# Designing a minibinder for a Flavobacteriales DUF4442 domain-containing protein

Target sequence: MAKRKTLTQWRWMLRIMGWWYIPLIGYVRPRLELIDDEKAVLSIRLRRRTRNHLKSMYFGSLAVGADVAAGLHAFYFSDELGVKPSFVFKSMQATFHKRAMSTVYFTSNEGIKVKELVLLAQQTGERQNLFVTVEATSEGESVATFLMEISVRLSDL

Starting minibinder: QEDEEEEELFEEMDEEMEKFFDKVEENDSEKSREAMEEFMAMFAKFMDALENGSDNVEKFAKAFIEFMKEMEKLLQ

The predicted pose of the binder on its target:
């Protein structure tokens, strides 16, 4: 029985990605709120570093949130298999519904689909693609919807 | 309570990481290269503790913060 990483461990892993691998993500300071097999939720606070000139959430900060939220399950399930994914985004579509005037939460509810994708990548040894929807909400209201196309290969057996 | 303490630790680490890298990048010296080598060694230990689910992750994080503060003084 494989031992799962805790929420605290994943929070540190996200911070490390921001410090070492992708400093732009680190600058935005996303916080992982929840991750399980079905759902991943992270938040980005509205601060000087994440806002635009109108004091709402900068769309680039929203894109970072969608980036992280869409990709987390690929790493989550690859970690359970003891392998590292080769992960990229092939496309991104965003619809902005309203300005975000406070903390934004980024939710993916498609963890099971990502699990199936990772297992298929392992089984076939081939790169697999999937569209993941990320909903960005602020104060309970949708502020943006992202359609993120992830692309995953498991090259290290 | 645990989340608040964890977030404070994250924020302190964010600040010290930024300061440390700024100092190292500004100061191309033997001291800066040695500091980076020690940083990498401590980072590897922290990563190992984190990946193995060690109860000592916060202890390693705090030690790492203190290391960076010490190096900031030496690299002035």
């Amino acid at each position: 029985m494989a031992k799962r990483k805790t929420l605290t461990q994943w929070r540190w892993m996200l911070r490390i990605m921001g410090w070492w691998y992708i400093p732009l993500i680190g600058y935005v300071r996303p916080r992982l709120e929840l991750i399980d097999d079905e759902k991943a939720v992270l938040s980005i606070r509205l601060r000087r570093r994440t806002r635009n000139h109108l004091k709402s959430m900068y769309f680039g900060s929203l894109a970072v949130g969608a980036d992280v939220a869409a990709g987390l399950h690929a790493f989550y399930f690859s970690d359970e298999l003891g392998v590292k994914p080769s992960f990229v985004f092939k496309s991104m579509q965003a619809t902005f519904h309203k300005r975000a005037m406070s903390t934004v939460y980024f939710t993916s509810n498609e963890g099971i689909k990502v699990k199936e994708l990772v297992l298929l990548a392992q089984q076939t040894g081939e790169r697999q693609n999937l569209f993941v929807t990320v909903e960005a909400t602020s104060e309970g209201e949708s502020v943006a919807t992202f359609l993120m196309e992830i692309s995953v290969r498991l090259s290290d057996l | 309570q645990e989340d608040e303490e964890e977030e404070e630790l994250f924020e302190e680490m964010d600040e010290e990481m930024e300061k440390f890298f700024d100092k190292v990048e500004e100061n191309d010296s033997e001291k800066s290269r040695e500091a980076m080598e020690e940083f990498m060694a401590m980072f590897a230990k922290f990563m190992d503790a984190l990946e193995n689910g060690s109860d000592n992750v916060e202890k390693f994080a705090k030690a790492f913060i203190e290391f960076m503060k010490e190096m900031e003084k030496l690299l002035q």

Every structure and outcome below comes from computer predictions of the interface, with nothing measured experimentally.

## 1. D3->E

D3, near the start of the binder's first helix, forms salt bridges with the target's R11 and R31. With glutamate in its place, the ranking is essentially unchanged. E3 reaches the same arginines, although binder F43 loses touch with target I16. In this setting, either length of acidic side chain seems to serve. The starting sequence remains the working design.

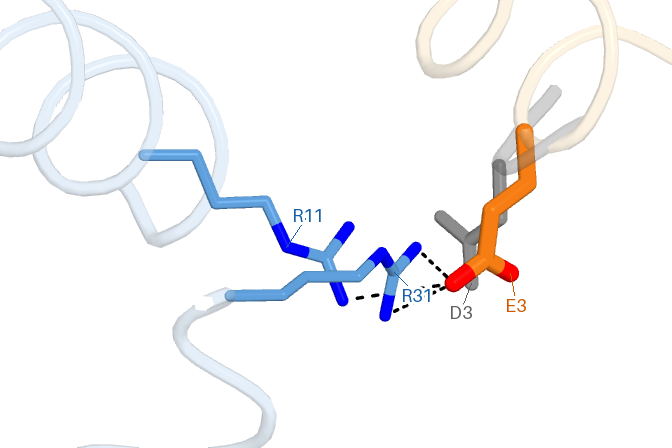
D3->E beside target R11 and R31, with the old side chain in gray, the new one in orange and target residues in blue. Dashes in these pictures mark polar contacts in a single prediction; a bond that most other predictions lack is treated as absent in the text.

## 2. E11->L

Binder E11, also on helix 1, pairs with the target's R47. The leucine design ranks lower and is dropped. Its placement on the target is too uncertain to read contacts from. One possibility is that a hydrophobic side chain sits poorly beside this charged loop.

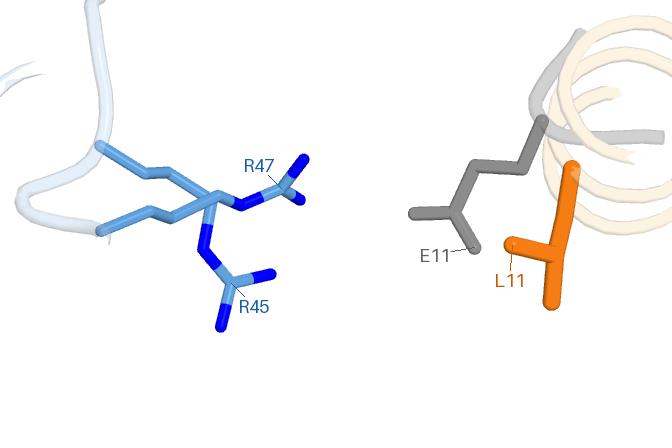
E11->L near target R45 and R47.

## 3. E11->R

This mutation reverses the charge of the same binder glutamate, the partner of target R47. The modelled interface holds level, and the working design keeps E11. The new arginine finds no lasting partner on the target, so the bridge to R47 appears dispensable. Taken with the leucine result, this suggests that being polar matters more here than being negative.

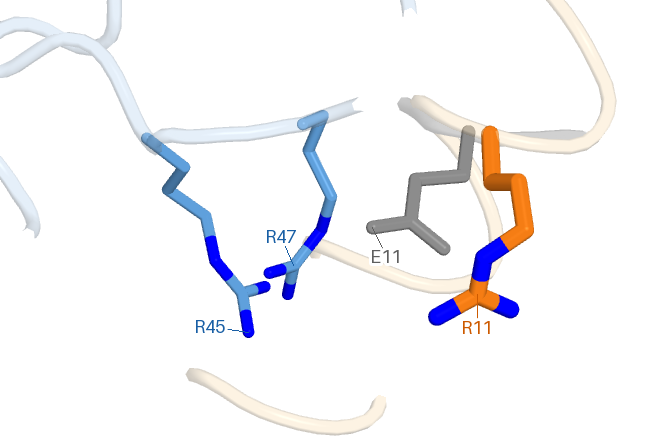
E11->R near target R45 and R47.

## 4. E51->D

On the binder's second helix, E51 only grazes target K5 and Q9. Shortening it to aspartate makes no real difference to the ranking. D51 does form a salt bridge with K5, but an exposed ion pair at the rim may be worth little when water competes for both charges. E51 stays.

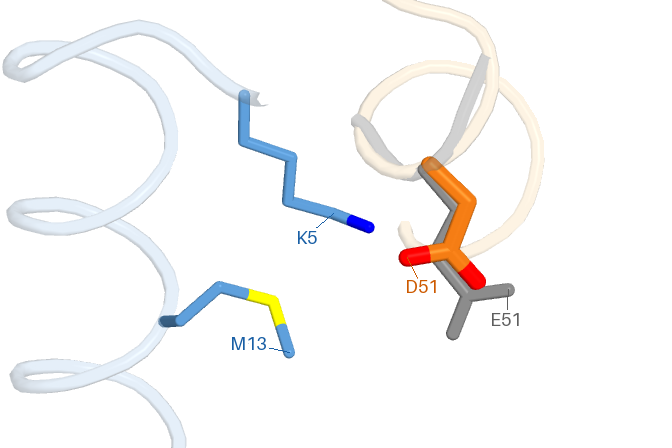
E51->D with target K5 and M13.

## 5. F10->H + M13->F + D14->S + A49->L

Three of these mutations lie on binder helix 1. F10 rests against target R11, W12 and R15, and the binder's M13 against W12 and W19. D14 bridges to target R15 and R29 and hydrogen-bonds to W19. A49, on helix 2, has no regular contact with the target.

The combination ranks higher and becomes the working design. H10 keeps the old ring's neighbours and adds a hydrogen bond to W12, while F13 touches the same tryptophans as the methionine did. S14 gives up the salt bridges but retains the bond to W19 and contact with R29. L49 stays out of the interface. Elsewhere, binder E11 now pairs with target R29, E18 pairs with R49, and E7 leans on R31. The helix may fit better along this strip of arginines and tryptophans, but this design alone cannot assign the credit.

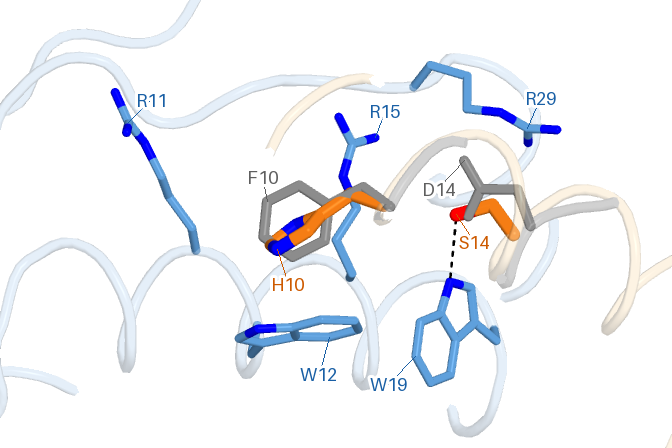
F10->H and D14->S among target R11, W12, R15, W19 and R29.

## 6. L50->V

L50, on binder helix 2, touches the target's Q9, W12 and M13 and makes a backbone hydrogen bond to Q9. The modelled interface improves with valine, which is carried forward. V50 keeps that bond and now lies against W12 and I16. Binder E51 gains its own backbone bond to Q9, while M47 leaves target M13. The shorter hydrophobic side chain probably lets helix 2 settle more closely against the target helix.

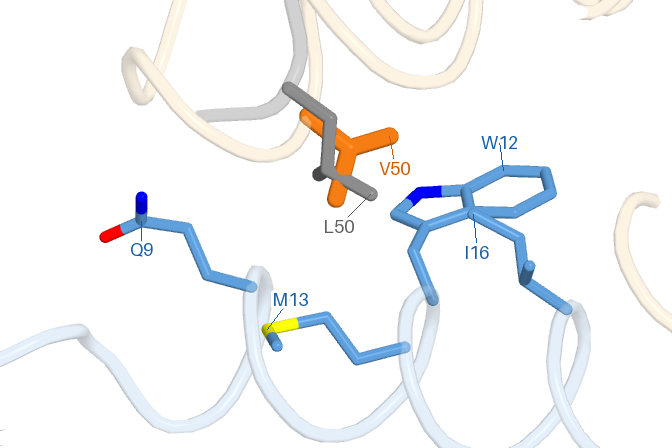
L50->V with target Q9, W12, M13 and I16.

## 7. D3->E

The first mutation returns in a new background, where binder D3 has a salt bridge to target R11 and a backbone hydrogen bond to R31. This time the design ranks lower, so D3 stays. E3 bridges to both arginines but lacks the backbone bond and comes close to target E33. Repulsion between the acids may explain why a once-neutral substitution now has a cost.

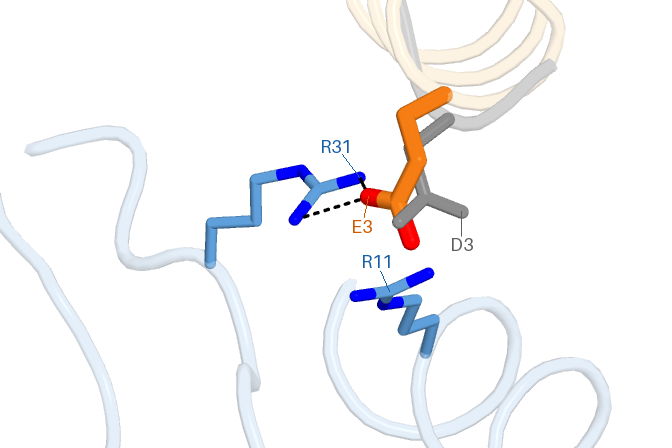
D3->E beside target R11 and R31.

## 8. S14->D

Binder S14 hydrogen-bonds to target W19 and nestles against W19 and R29. Restoring the original aspartate makes the modelled interface deteriorate, and serine is kept. D14 retains the hydrogen bond and recovers a bridge to R15. However, binder D3 loses R11, F21 shifts from W20 to W19, and M36 leaves W20 as M47 arrives there. The extra charge apparently does not pay for the rearrangement. This reversal supports serine as a contributor to design 5.

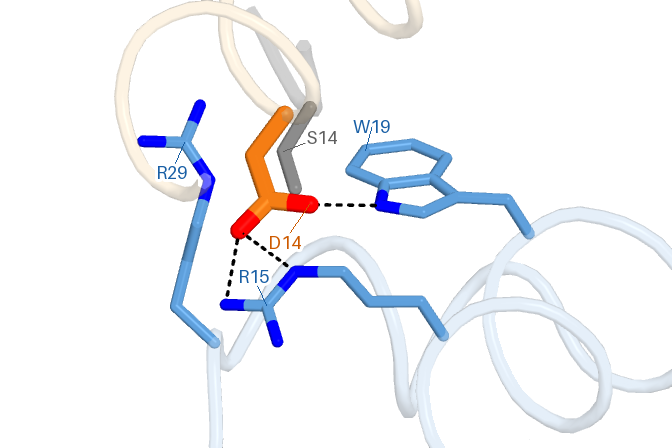
S14->D with target R15, W19 and R29.

## 9. E6->Y

E6, early in binder helix 1, forms a salt bridge with target R11. The tyrosine design ranks much lower and is discarded. Y6 merely brushes target T8, and binder F13 loses contact with W12. The ring seems to find no packing that could replace the charge pairing.

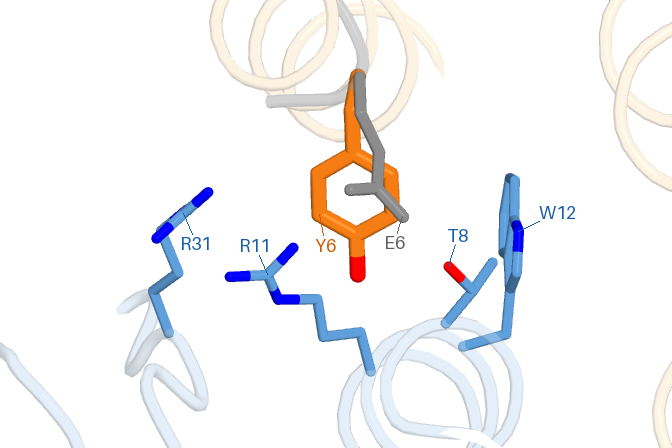
E6->Y near target T8, R11, W12 and R31.

## 10. E7->A + H10->N + E18->V + M40->A

On binder helix 1, E7 pairs with target R15 and R31, H10 lies against R11, W12 and R15, and E18 pairs with R29 and R49. M40, on helix 2, touches target W20.

The modelled interface deteriorates sharply, and none of these mutations is kept. A7, V18 and A40 all fall out of contact, while N10 hydrogen-bonds to W19 instead. Binder E6 trades R11 for R15 and R31, D3 loses R11, and L9 loses W12. Helix 1 seems to slide once these charged and packing groups are removed, though their individual effects cannot be separated here.

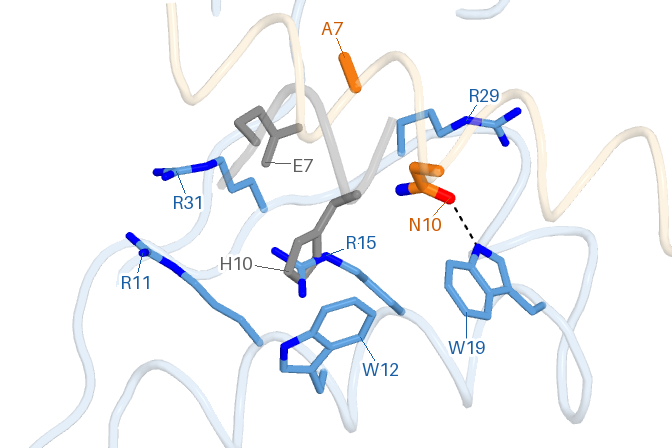
H10->N and E7->A with target R11, W12, R15, W19, R29 and R31.

## 11. A61->R

A61, on the binder's third helix, sits against target W12. With arginine the design ranks far lower, so alanine stays. The binder adopts a different pose, in which R61 has no consistent contact with the target. A long, charged side chain probably cannot fit where a methyl group meets the tryptophan ring.

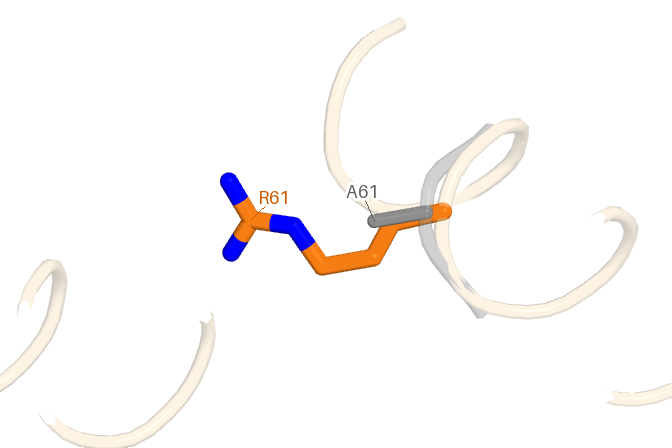
A61->R, with the old binder overlaid on the new pose and no target residue near enough to draw.

## 12. E15->D

Binder E15, on helix 1, makes only glancing contact with target R29. Aspartate improves the modelled interface greatly and enters the working design. D15 forms a salt bridge with R29, likely because the shorter, less flexible side chain holds its carboxylate at a suitable distance. The same swap did nothing at position 51, so its value evidently depends on the site.

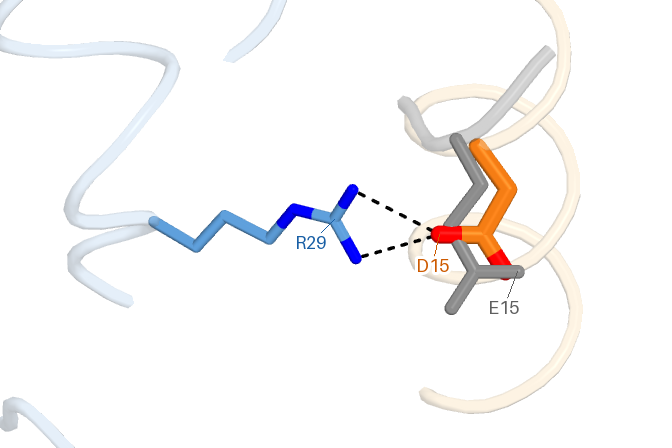
E15->D beside target R29.

## 13. S14->A + M40->A + F43->W + V57->W

Binder S14 hydrogen-bonds to target W19. M40 and F43, on helix 2, touch target W20, and V57, on helix 3, touches W12.

Together these mutations rank far lower and are set aside. A14 still meets W19 and R29 but cannot make the side-chain hydrogen bond, and A40 no longer reaches the target. W43 spreads over I16, W19 and W20, and W57 over T8, Q9 and W12, while binder E51 loses its bridge to K5. Broader aromatic contact does not rescue the design. Crowding, the missing bond or lost methionine packing could each be responsible.

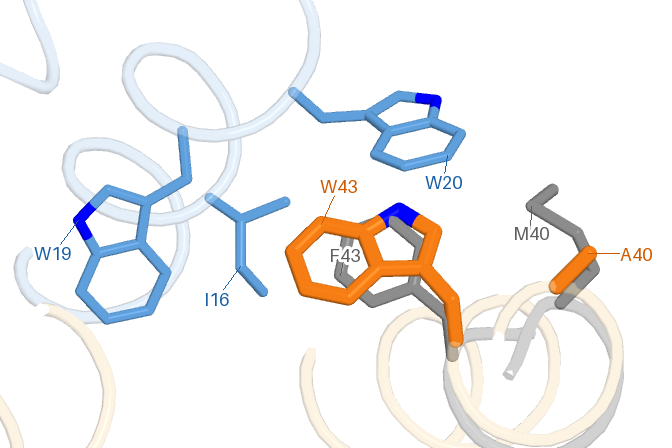
F43->W and M40->A with target I16, W19 and W20.

## 14. M36->Q

M36, on binder helix 2, leans against target W20. Glutamine brings a lower ranking, and methionine is retained. Q36 drops out of contact, and a new bridge from binder E11 to target R45 does not compensate. The two side chains are similar in length, so the tryptophan probably favors a nonpolar neighbour.

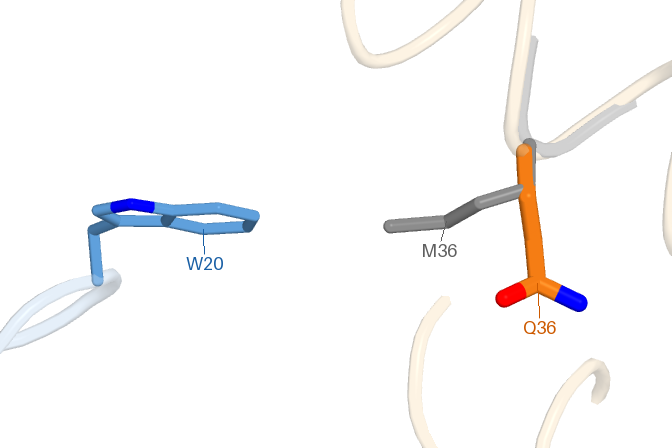
M36->Q beside target W20.

## 15. E18->V

This mutation from design 10 now appears alone, replacing the binder acid that pairs with target R29 and R49. The modelled interface deteriorates severely, so E18 stays. V18 hardly reaches R29 and has no charge to offer either arginine. Those salt bridges look important, and their loss could account for much of the drop in design 10.

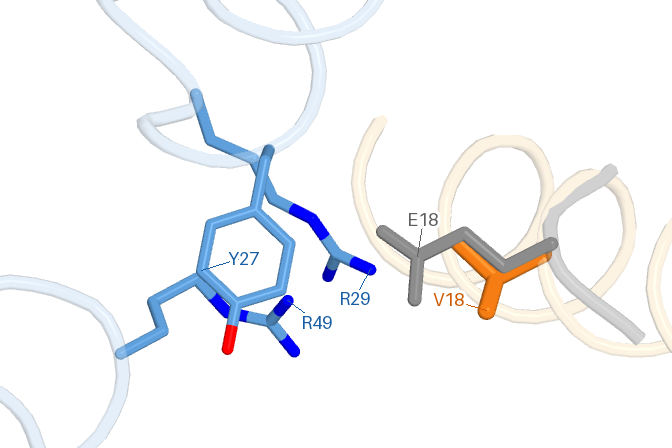
E18->V with target Y27, R29 and R49.

## 16. V57->A

V57 is part of the contact between binder helix 3 and target W12. The alanine design ranks lower and is not adopted. A57 falls short of the target, and helix 1 rearranges: H10 leaves R15, F13 moves from W19 to R15, and F21 leaves W20, while E18 gains W19 and Y27. Valine's modest bulk may help seat the whole bundle.

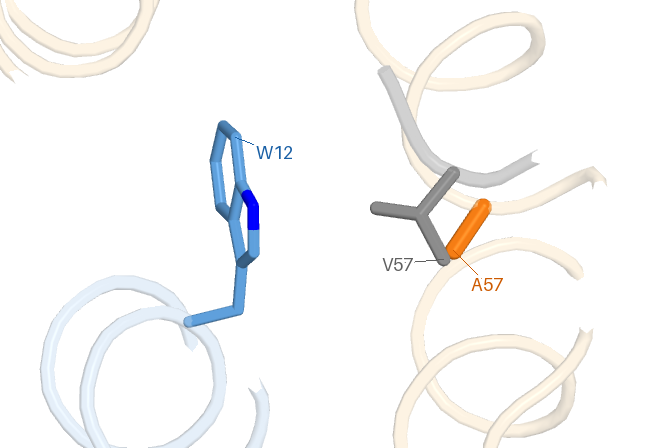
V57->A beside target W12.

## 17. M17->W

Binder M17, on helix 1, lies against target W19. With tryptophan the design ranks higher and takes over as the working design. W17 touches both W19 and W20 and hydrogen-bonds to the backbone of W19. An indole plausibly suits this spot because it offers a broad aromatic face together with an NH donor.

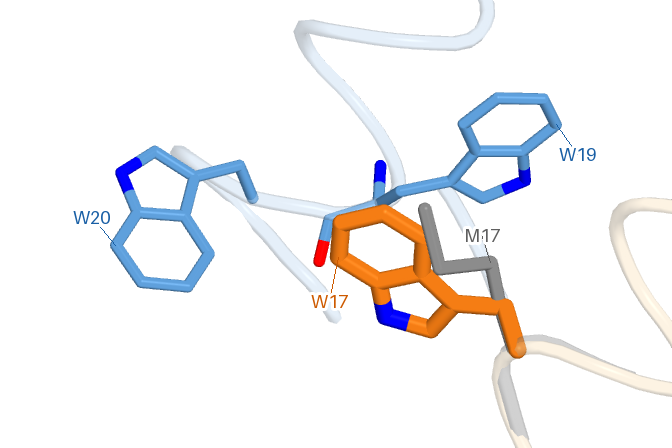
M17->W with target W19 and W20.

## 18. S14->I

Binder S14 sits between target W19 and R29, hydrogen-bonded to the tryptophan. Isoleucine causes a steep deterioration of the modelled interface and is rejected. I14 touches R15, W19 and R29 but makes no hydrogen bond. Binder W17 also loses its bond to the W19 backbone, F13 moves from W19 to W12, and F21 leaves W20. Along with the aspartate and alanine designs, this suggests a site suited to a small, uncharged, hydrogen-bonding side chain.

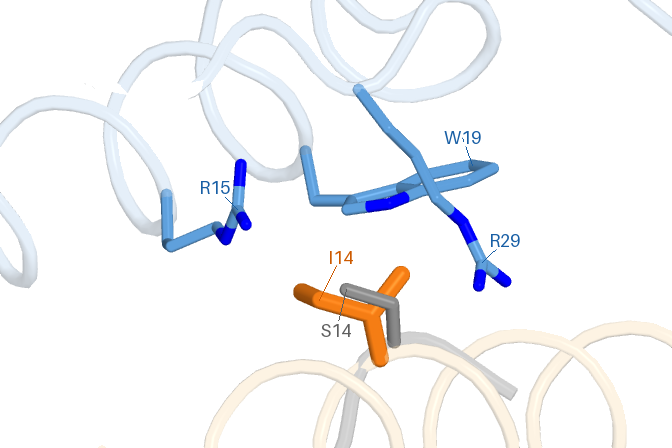
S14->I with target R15, W19 and R29.

## 19. F13->Y + F46->Y + E51->Q + A61->G

Binder F13 touches target W19, F46 lies against W12 and I16, and A61 meets W12. E51 bridges to target K5, makes a backbone bond to Q9 and sits near the like-charged D79.

This design ranks much lower, leaving the working design as it is. The prediction yields no dependable binding arrangement, so contacts cannot explain the result. Hydroxyls in hydrophobic surroundings, a helix-weakening glycine and a lost charge are all possible causes.

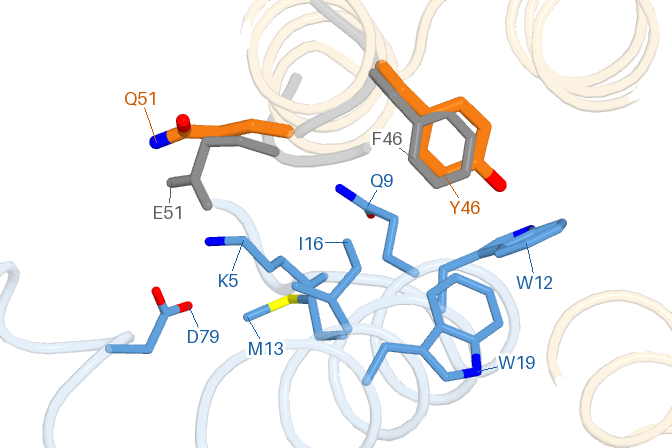
E51->Q and F46->Y, overlaid on the earlier design's pose, with target K5, Q9, W12, M13, I16, W19 and D79.

## The final design

The best design overall is design 17: QEDEEEEELHEEFSDEWEKFFDKVEENDSEKSREAMEEFMAMFAKFMDLVENGSDNVEKFAKAFIEFMKEMEKLLQ

It carries F10->H + M13->F + D14->S + E15->D + M17->W + A49->L + L50->V. It ranks far higher than the start, and its interface is predicted with confidence.

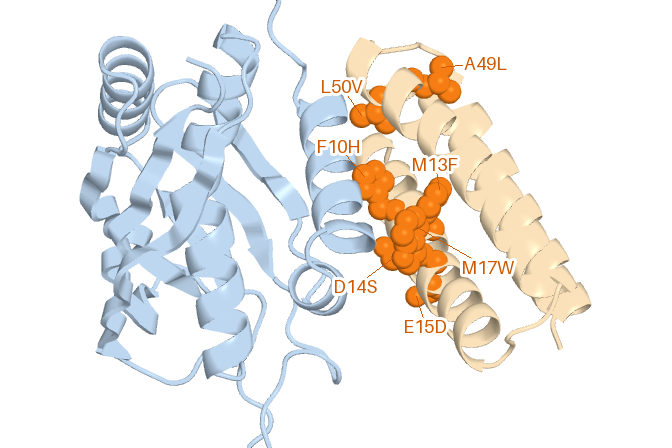
The final complex, with the target in pale blue, the binder in pale orange and side chains that differ from the start as orange spheres.

## What this target wants from a binder

The predictions favor acids along binder helix 1, facing the target's arginines. D3, E6 and E7 serve the R11 and R31 patch, D15 pairs with R29, and E18 pairs with R29 and R49. E6, D15 and E18 have the strongest support from single mutations. Length counts too, with aspartate preferred at 15 and, in the later background, at 3. Position 11 tolerates either charge but not leucine.

They also favor close, mostly nonpolar cover for target W12, I16, W19 and W20. Binder L9, H10, F46, V50, V57 and A61 surround W12, with valine preferred to leucine at 50 and to alanine at 57. F43, F46, M47 and V50 meet I16, while F21, M36, M40 and F43 meet W20. Beside F13, target W19 is best served by a small serine at 14 and a tryptophan at 17, both hydrogen-bonding to it.

The modelled results argue against replacing the acids at 6 and 18 with uncharged, largely hydrophobic residues, adding bulk or charge at 14 or 61, and making 36 polar. An extra salt bridge or a larger ring is no sure gain, and is best judged by whether the neighbouring contacts survive.